# Nanobody replacements against archaeal translation initiation factor 2 subunit beta

The target was the beta subunit of archaeal translation initiation factor 2, the factor that brings initiator tRNA to the ribosome.

Target sequence: MVEYEKLLERAYSMLPSKSSSGGRFEMPVVESFTQGNKTIIKNFDEISQQLRREPKELLKYLSKELAVPVTVEGGRAVLQGRFNDRFLNEKLQRYVKLCVFCKECGKADTKIVEVEKGVKMVVCEACGARFPVRV

Starting nanobody: EVQLVESGGGLVQPGRSLTLSCAASGFTSGIGTAGWYRQAPGKQRELVAAISDFRTRYADSVKGRFTISRDNAKNSIYLQMNSLRPEDTALYYCARDDDTYVFITVVWGQGTQVTVSS

Predicted structure:
């Protein structure tokens, strides 16, 4: 009980301050297990929906960030390497910080658009701000 | 039809070097994330080295000895293996996710045998 509450409190303290105070956004948490030399993210489809990102876009980020081939099967991501939940959550939190939150207003109502070949921007639908990203 | 074909394996003495090549065909995009895996007799397939737009990754057992690279113009992935040891003996596979078809499957080659024998 006490240890779980401390872990939950730490998770909330890791969220950006602009979005942590009762906003609509809730940080998804990776649920995974290893199977041989693979890692399966069980709730991948739910994470994509919570972040309002296409599964393909999030898979491409994970493939690049983890440097392993990835696939999706039945709403689950399959990674061709061994990773624990802590590491995967760290990578997801980085994605959210860099690619999901608006740097002007702090809201997560954003999308990624490609303005030129290889040049991507985050566009905030709440305030209209635009920021370049590397994804 | 997408394919990966490995080459460059063979029998070598300990301490020597080999370069493995993996030629890709039928893909509509350049090489994104790709890797080399190996499987020794009686063991599970394990990651050796992988490369993406962001970084490289190596198994601890090969760090400092092996180097992965890719050449998008030649649609090829390479593994330079230096200071080879008998425990590097395995069937080496290249693998790549298929971002052209919405990540439905991982594409694997047939493998190339590396045997390191003293």
């Amino acid at each position: 009980m006490v240890e779980y509450e401390k872990l939950l409190e730490r998770a909330y303290s890791m969220l950006p301050s602009k979005s942590s105070s009762g906003g609509r956004f809730e940080m998804p948490v990776v649920e995974s297990f290893t199977q041989g030399n693979k890692t399966i993210i069980k709730n991948f489809d739910e994470i994509s929906q919570q972040l309002r990102r296409e599964p393909k876009e999030l898979l491409k980020y994970l493939s690049k960030e983890l440097a392993v081939p990835v696939t999706v099967e039945g709403g689950r991501a399959v990674l061709q390497g061994r990773f624990n939940d802590r590491f995967l959550n760290e990578k997801l939190q980085r994605y959210v910080k860099l690619c999901v939150f608006c740097k002007e207003c702090g809201k997560a109502d954003t999308k990624i658009v490609e303005v030129e070949k290889g040049v991507k921007m985050v566009v905030c639908e709440a305030c209209g701000a635009r920021f370049p990203v590397r994804v | 039809e997408v394919q990966l074909v490995e080459s460059g394996g063979g029998l070598v003495q300990p301490g020597r070097s080999l370069t493995l090549s993996c030629a890709a065909s039928g893909f509509t995009s350049g090489i994104g994330t790709a890797g080399w895996y190996r499987q020794a007799p009686g063991k599970q397939r394990e990651l050796v080295a992988a490369i993406s737009d962001f970084r490289t990754r190596y198994a601890d057992s090969v760090k400092g000895r092996f180097t992965i690279s890719r050449d998008n113009a030649k649609n090829s992935i390479y593994l330079q293996m230096n200071s080879l040891r008998p425990e590097d003996t395995a069937l080496y596979y290249c693998a790549r996710d298929d971002d052209t078809y919405v990540f439905i499957t991982v594409v694997w080659g047939q493998g190339t045998q590396v045997t390191v024998s003293s």

The target site comprised a lysine-rich helix (K56 to L66), the following loop and strand (A67 to V72), and nearby Q80, F83, R134 and V135. Numbering is sequential along each chain, not an antibody scheme.

Nothing was measured; all structures and outcomes were computed predictions. Each candidate was made from, and compared with, the baseline, meaning the best binder so far.

## D to K at position 97

Introducing D to K at position 97 brought a large decline in predicted binding. In CDR3, D97 had hydrogen-bonded to target S63 and the V70 backbone while resting against P69. The variant could not be placed reliably, perhaps because lysine is longer and its side chain cannot accept hydrogen bonds.

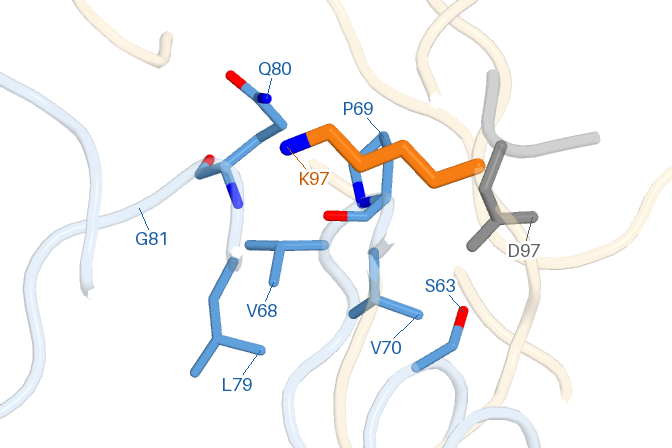
D to K at position 97 on the earlier pose, with the old side chain gray, the new one orange and target residues, including S63, P69 and V70, blue. Dashes in these pictures mark polar contacts in a single prediction; a bond that most other predictions lack is treated as absent in the text.

## F to G at position 103

F to G at position 103, in CDR3, strengthened predicted binding and was carried forward. F103 had lain against target K56, L59, K60, V70 and T71, with a backbone hydrogen bond to V72, whereas glycine only grazed K56. Losing contacts does not explain the gain, though removing the ring may have let the loop settle differently.

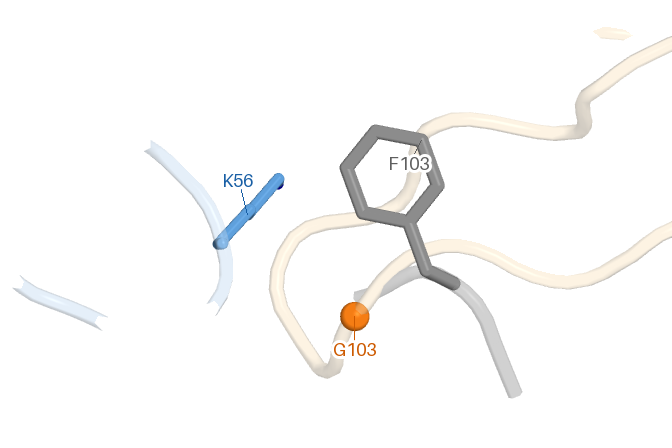
F to G at position 103 near target K56, with the old binder laid onto the new pose.

## T to Q at position 33, T to W at position 100

For T to Q at position 33 with T to W at position 100, the predicted verdict was a greatly impaired binder. T33 in CDR1 had hydrogen-bonded to target S63 and nestled against A67, V68 and P69; T100 in CDR3 had bonded through its backbone to K56. No dependable pose emerged, and either larger side chain could have crowded the interface.

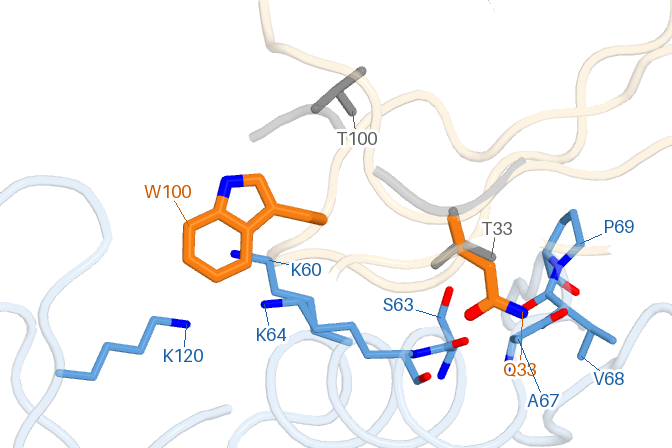
T to Q at position 33 and T to W at position 100 on the earlier pose, near target K60, S63 and P69.

## R to G at position 55, Y to P at position 101

Per the model, binding moved upward after R to G at position 55 and Y to P at position 101, and both entered the baseline. In CDR2, glycine gave up a salt bridge and hydrogen bond to target E65 and merely brushed A67. In CDR3, proline skimmed target K56, as tyrosine had. Binder D53 also lost its salt bridge to target K64, and binder T33 some contact with S63. These losses leave the gain unexplained; altered loop shape was one possibility.

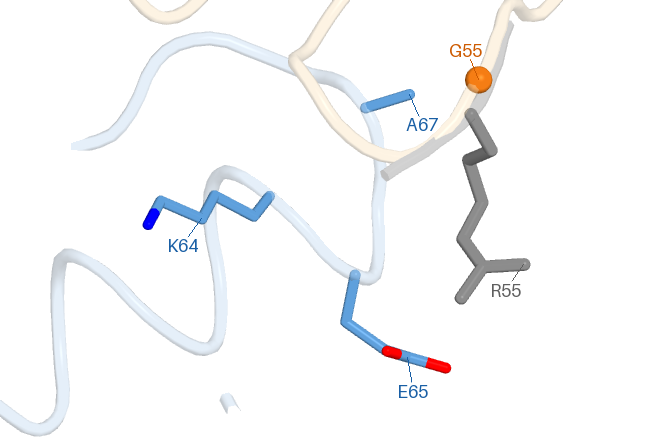
R to G at position 55 beside target K64, E65 and A67.

## S to Y at position 52, T to Y at position 105

Introducing S to Y at position 52 and T to Y at position 105 produced a steep fall in predicted binding. S52 in CDR2 had hydrogen-bonded to the target K64 backbone and fitted against A67; T105 in CDR3 had scarcely reached V70 and T71. The binder adopted another pose, with Y52 against target R134 and Y105 against K56, L59 and K60. The earlier arrangement may have lacked room for one or both rings.

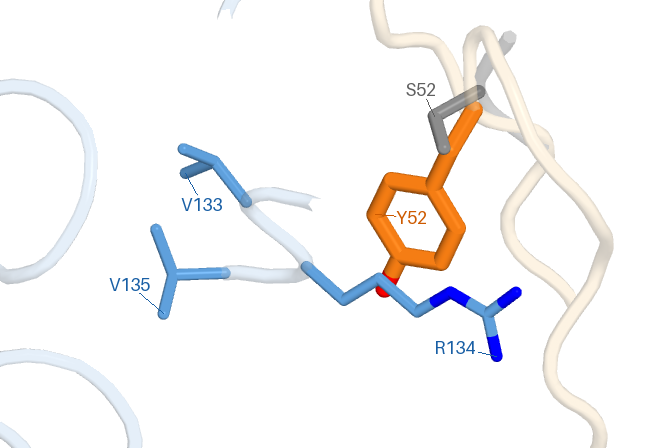
S to Y at position 52 near target V133, R134 and V135, with the old binder laid onto the new pose.

## P to Q at position 101

P to Q at position 101 greatly weakened predicted binding. This CDR3 proline had made only glancing contact with target K56, yet the variant had no reliable placement. Proline restricts backbone motion, so its value may have lain in shaping the loop.

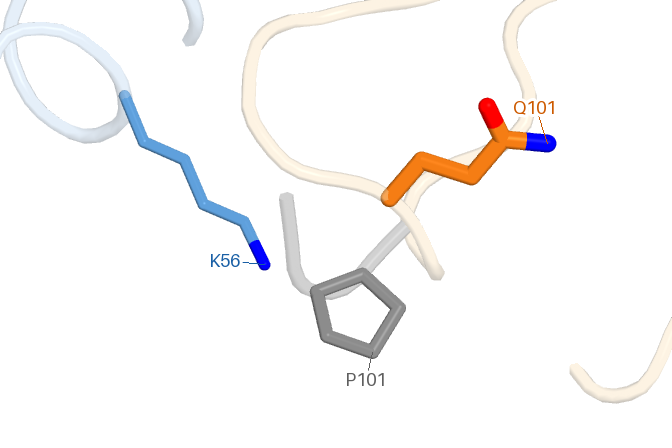
P to Q at position 101 beside target K56.

## G to Q at position 103, I to L at position 104

The candidate with G to Q at position 103 and I to L at position 104 was predicted to be a much poorer binder. In CDR3, Q103 found no lasting partner. I104 had leaned on target K56, L59 and K60, while leucine kept only L59 and the backbone hydrogen bond to T71. Isoleucine's branching may have suited the helix better, although this replacement was not isolated. New contacts from binder T33, D53 and F54 did not compensate.

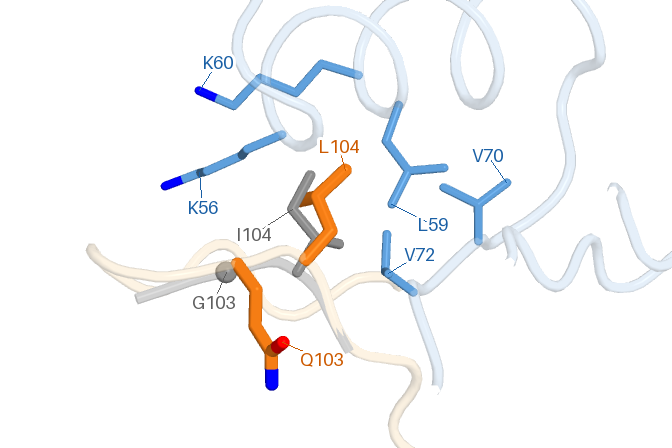
G to Q at position 103 and I to L at position 104 near target K56, L59 and K60.

## S to K at position 52, G to N at position 55

Modelled binding dropped sharply after S to K at position 52 and G to N at position 55, both in CDR2. S52 had bonded to the target K64 backbone and G55 had brushed A67, but the variant had no convincing pose. A long, positive side chain may have fitted badly beside target K64.

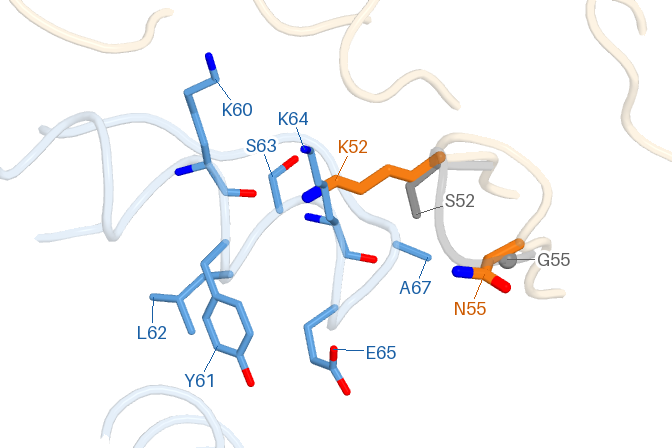
S to K at position 52 and G to N at position 55 on the earlier pose, near target K64, E65 and A67.

## S to K at position 52, G to E at position 55

Introducing S to K at position 52 with G to E at position 55 gave a large predicted decline. Again, no trustworthy pose replaced the contacts with target K64 and A67. The shared lysine was a plausible cause, but both candidates also removed the binder's flexible G55.

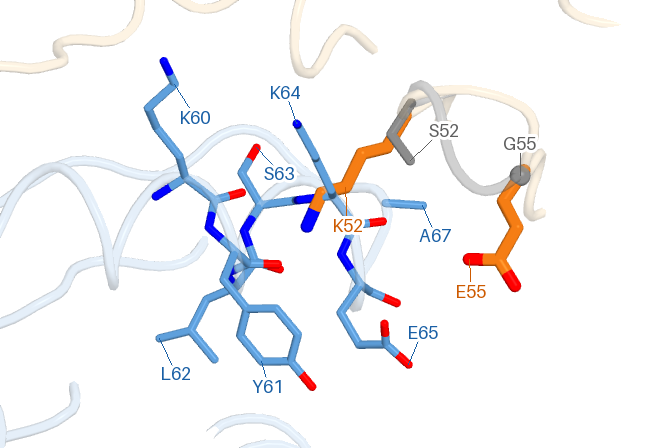
S to K at position 52 and G to E at position 55 on the earlier pose, near target K64, E65 and A67.

## G to R at position 55, R to F at position 57

G to R at position 55 with R to F at position 57 severely weakened predicted binding. R57 in CDR2 had lain against target F83 and hydrogen-bonded to the L66 backbone, which a phenylalanine side chain cannot do. The pose changed, and neither new residue held a steady contact.

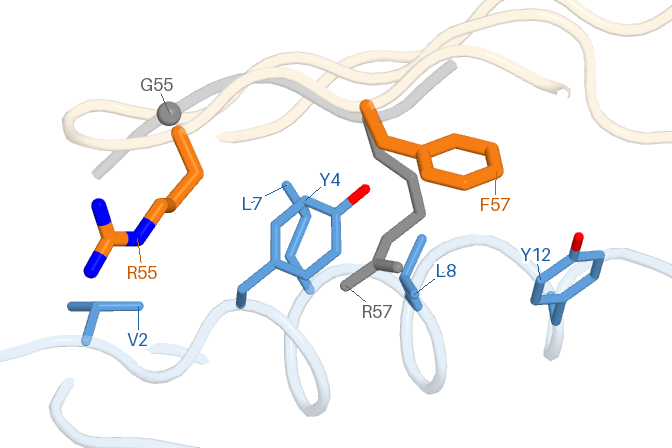
G to R at position 55 and R to F at position 57 near target Y4, L7 and L8, with the old binder laid onto the new pose.

## A to R at position 34

For A to R at position 34, the computed verdict was a badly impaired binder. This CDR1 alanine had just reached target P69; arginine made no persistent contact, though binder T33 and F54 gained some. The contacts did not explain the loss, but the added bulk may have disturbed the nanobody's own packing.

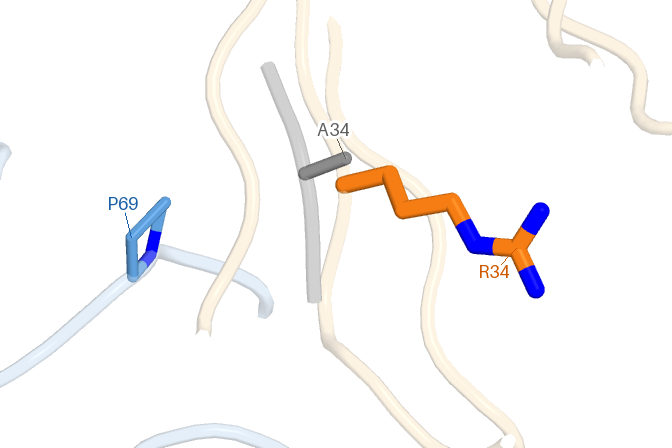
A to R at position 34 beside target P69.

## D to T at position 53, D to T at position 99

According to the model, binding moved downward after D to T at position 53 and D to T at position 99. D99 in CDR3 had formed salt bridges with target K56 and K60, whereas neutral threonine simply rested on K56. In CDR2, T53 exchanged a faint touch on target K64 for a backbone hydrogen bond to R134. The lost charge pairing probably outweighed that gain, though contacts also shifted elsewhere.

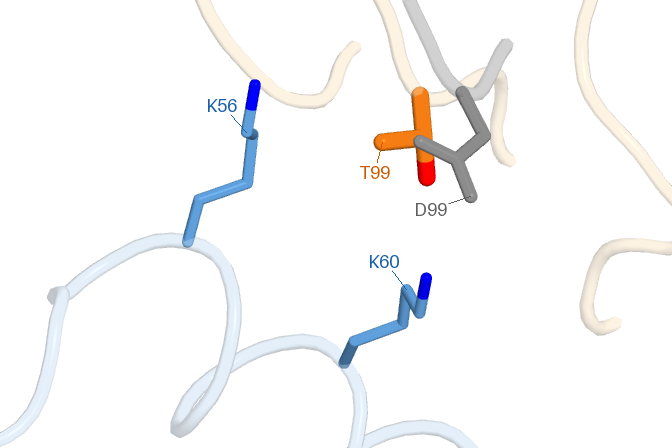
D to T at position 99 beside target K56 and K60.

## F to Y at position 54, R to V at position 57

Introducing F to Y at position 54 and R to V at position 57 led to far weaker predicted binding. In CDR2, F54 had contacted target K64 and V135, and R57 had engaged L66 and F83. The variant's placement was uncertain. Valine lacks arginine's reach and hydrogen-bonding side chain, a plausible cause, although tyrosine's hydroxyl may also have mattered.

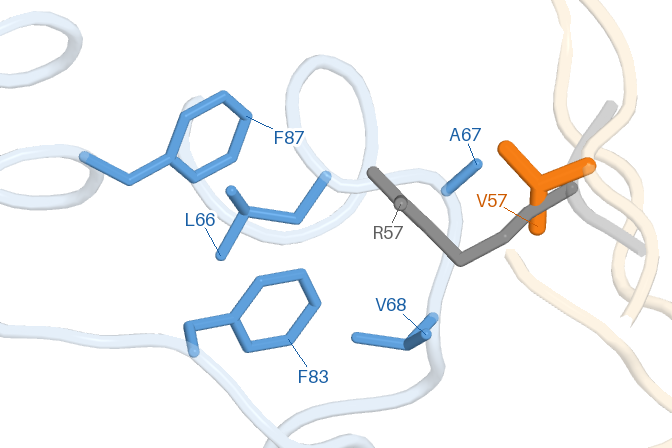
R to V at position 57 on the earlier pose, near target L66, F83 and F87.

## D to N at position 97, G to E at position 103

D to N at position 97 with G to E at position 103 strengthened predicted binding, and both CDR3 replacements were kept. In the baseline, D97 no longer held a steady contact. N97 recovered the hydrogen bonds to target S63 and the V70 backbone, and the packing against P69, possibly because an amide can both donate and accept. E103 only grazed target K56, though its negative charge may have helped. Binder D53 and F54 also gained contacts, while I104 lost target K60.

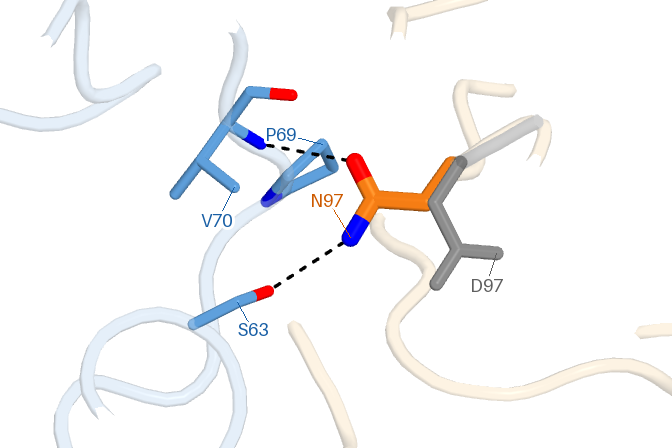
D to N at position 97 beside target S63, P69 and V70.

## D to Y at position 98

The candidate with D to Y at position 98 was predicted to be a roughly equivalent binder and was not adopted. Neither residue at this CDR3 position engaged the target steadily, which may explain the tolerance, although binder I104 lost contact with target L59.

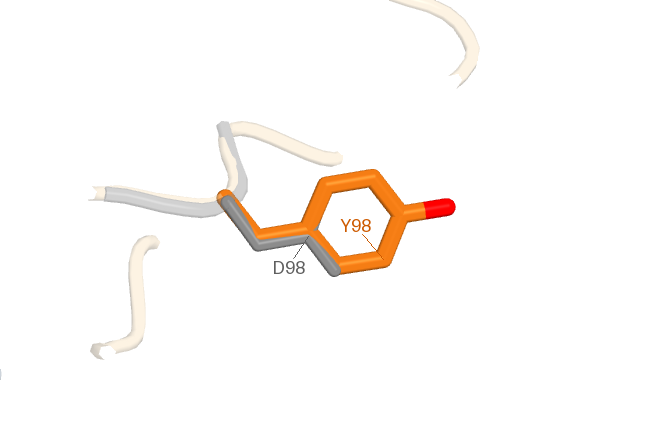
D to Y at position 98, with no target residue close enough to draw.

## The final design

The best design was predicted to bind far better than the start. It carried R to G at position 55, D to N at position 97, Y to P at position 101 and, by way of glycine, F to E at position 103.

Final nanobody: EVQLVESGGGLVQPGRSLTLSCAASGFTSGIGTAGWYRQAPGKQRELVAAISDFGTRYADSVKGRFTISRDNAKNSIYLQMNSLRPEDTALYYCARNDDTPVEITVVWGQGTQVTVSS

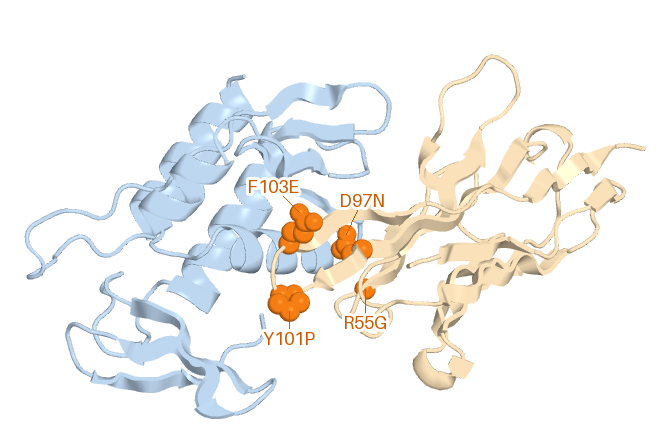
The final complex, with the target pale blue, the binder pale orange and side chains differing from the start as orange spheres.

The predictions favored compact, polar binder residues at positions 33, 52 and 97, hydrogen-bonding to target S63 and the K64 and V70 backbones. Around them, acidic D99 paired with target K56 and K60, and long, hydrogen-donating R57 reached target L66 and F83. Hydrophobic F54, I104 and V106 supplied the binder's packing, with framework Y37 and W108 against target Q80. Binder G55, P101 and glycine or glutamate at 103 were favored despite little contact.

The predictions disfavored lysine at binder position 97, arginine at 34 and glutamine at 101. Evidence from paired replacements alone also argued against enlarging T33 or S52, or giving up R57, D99 or I104.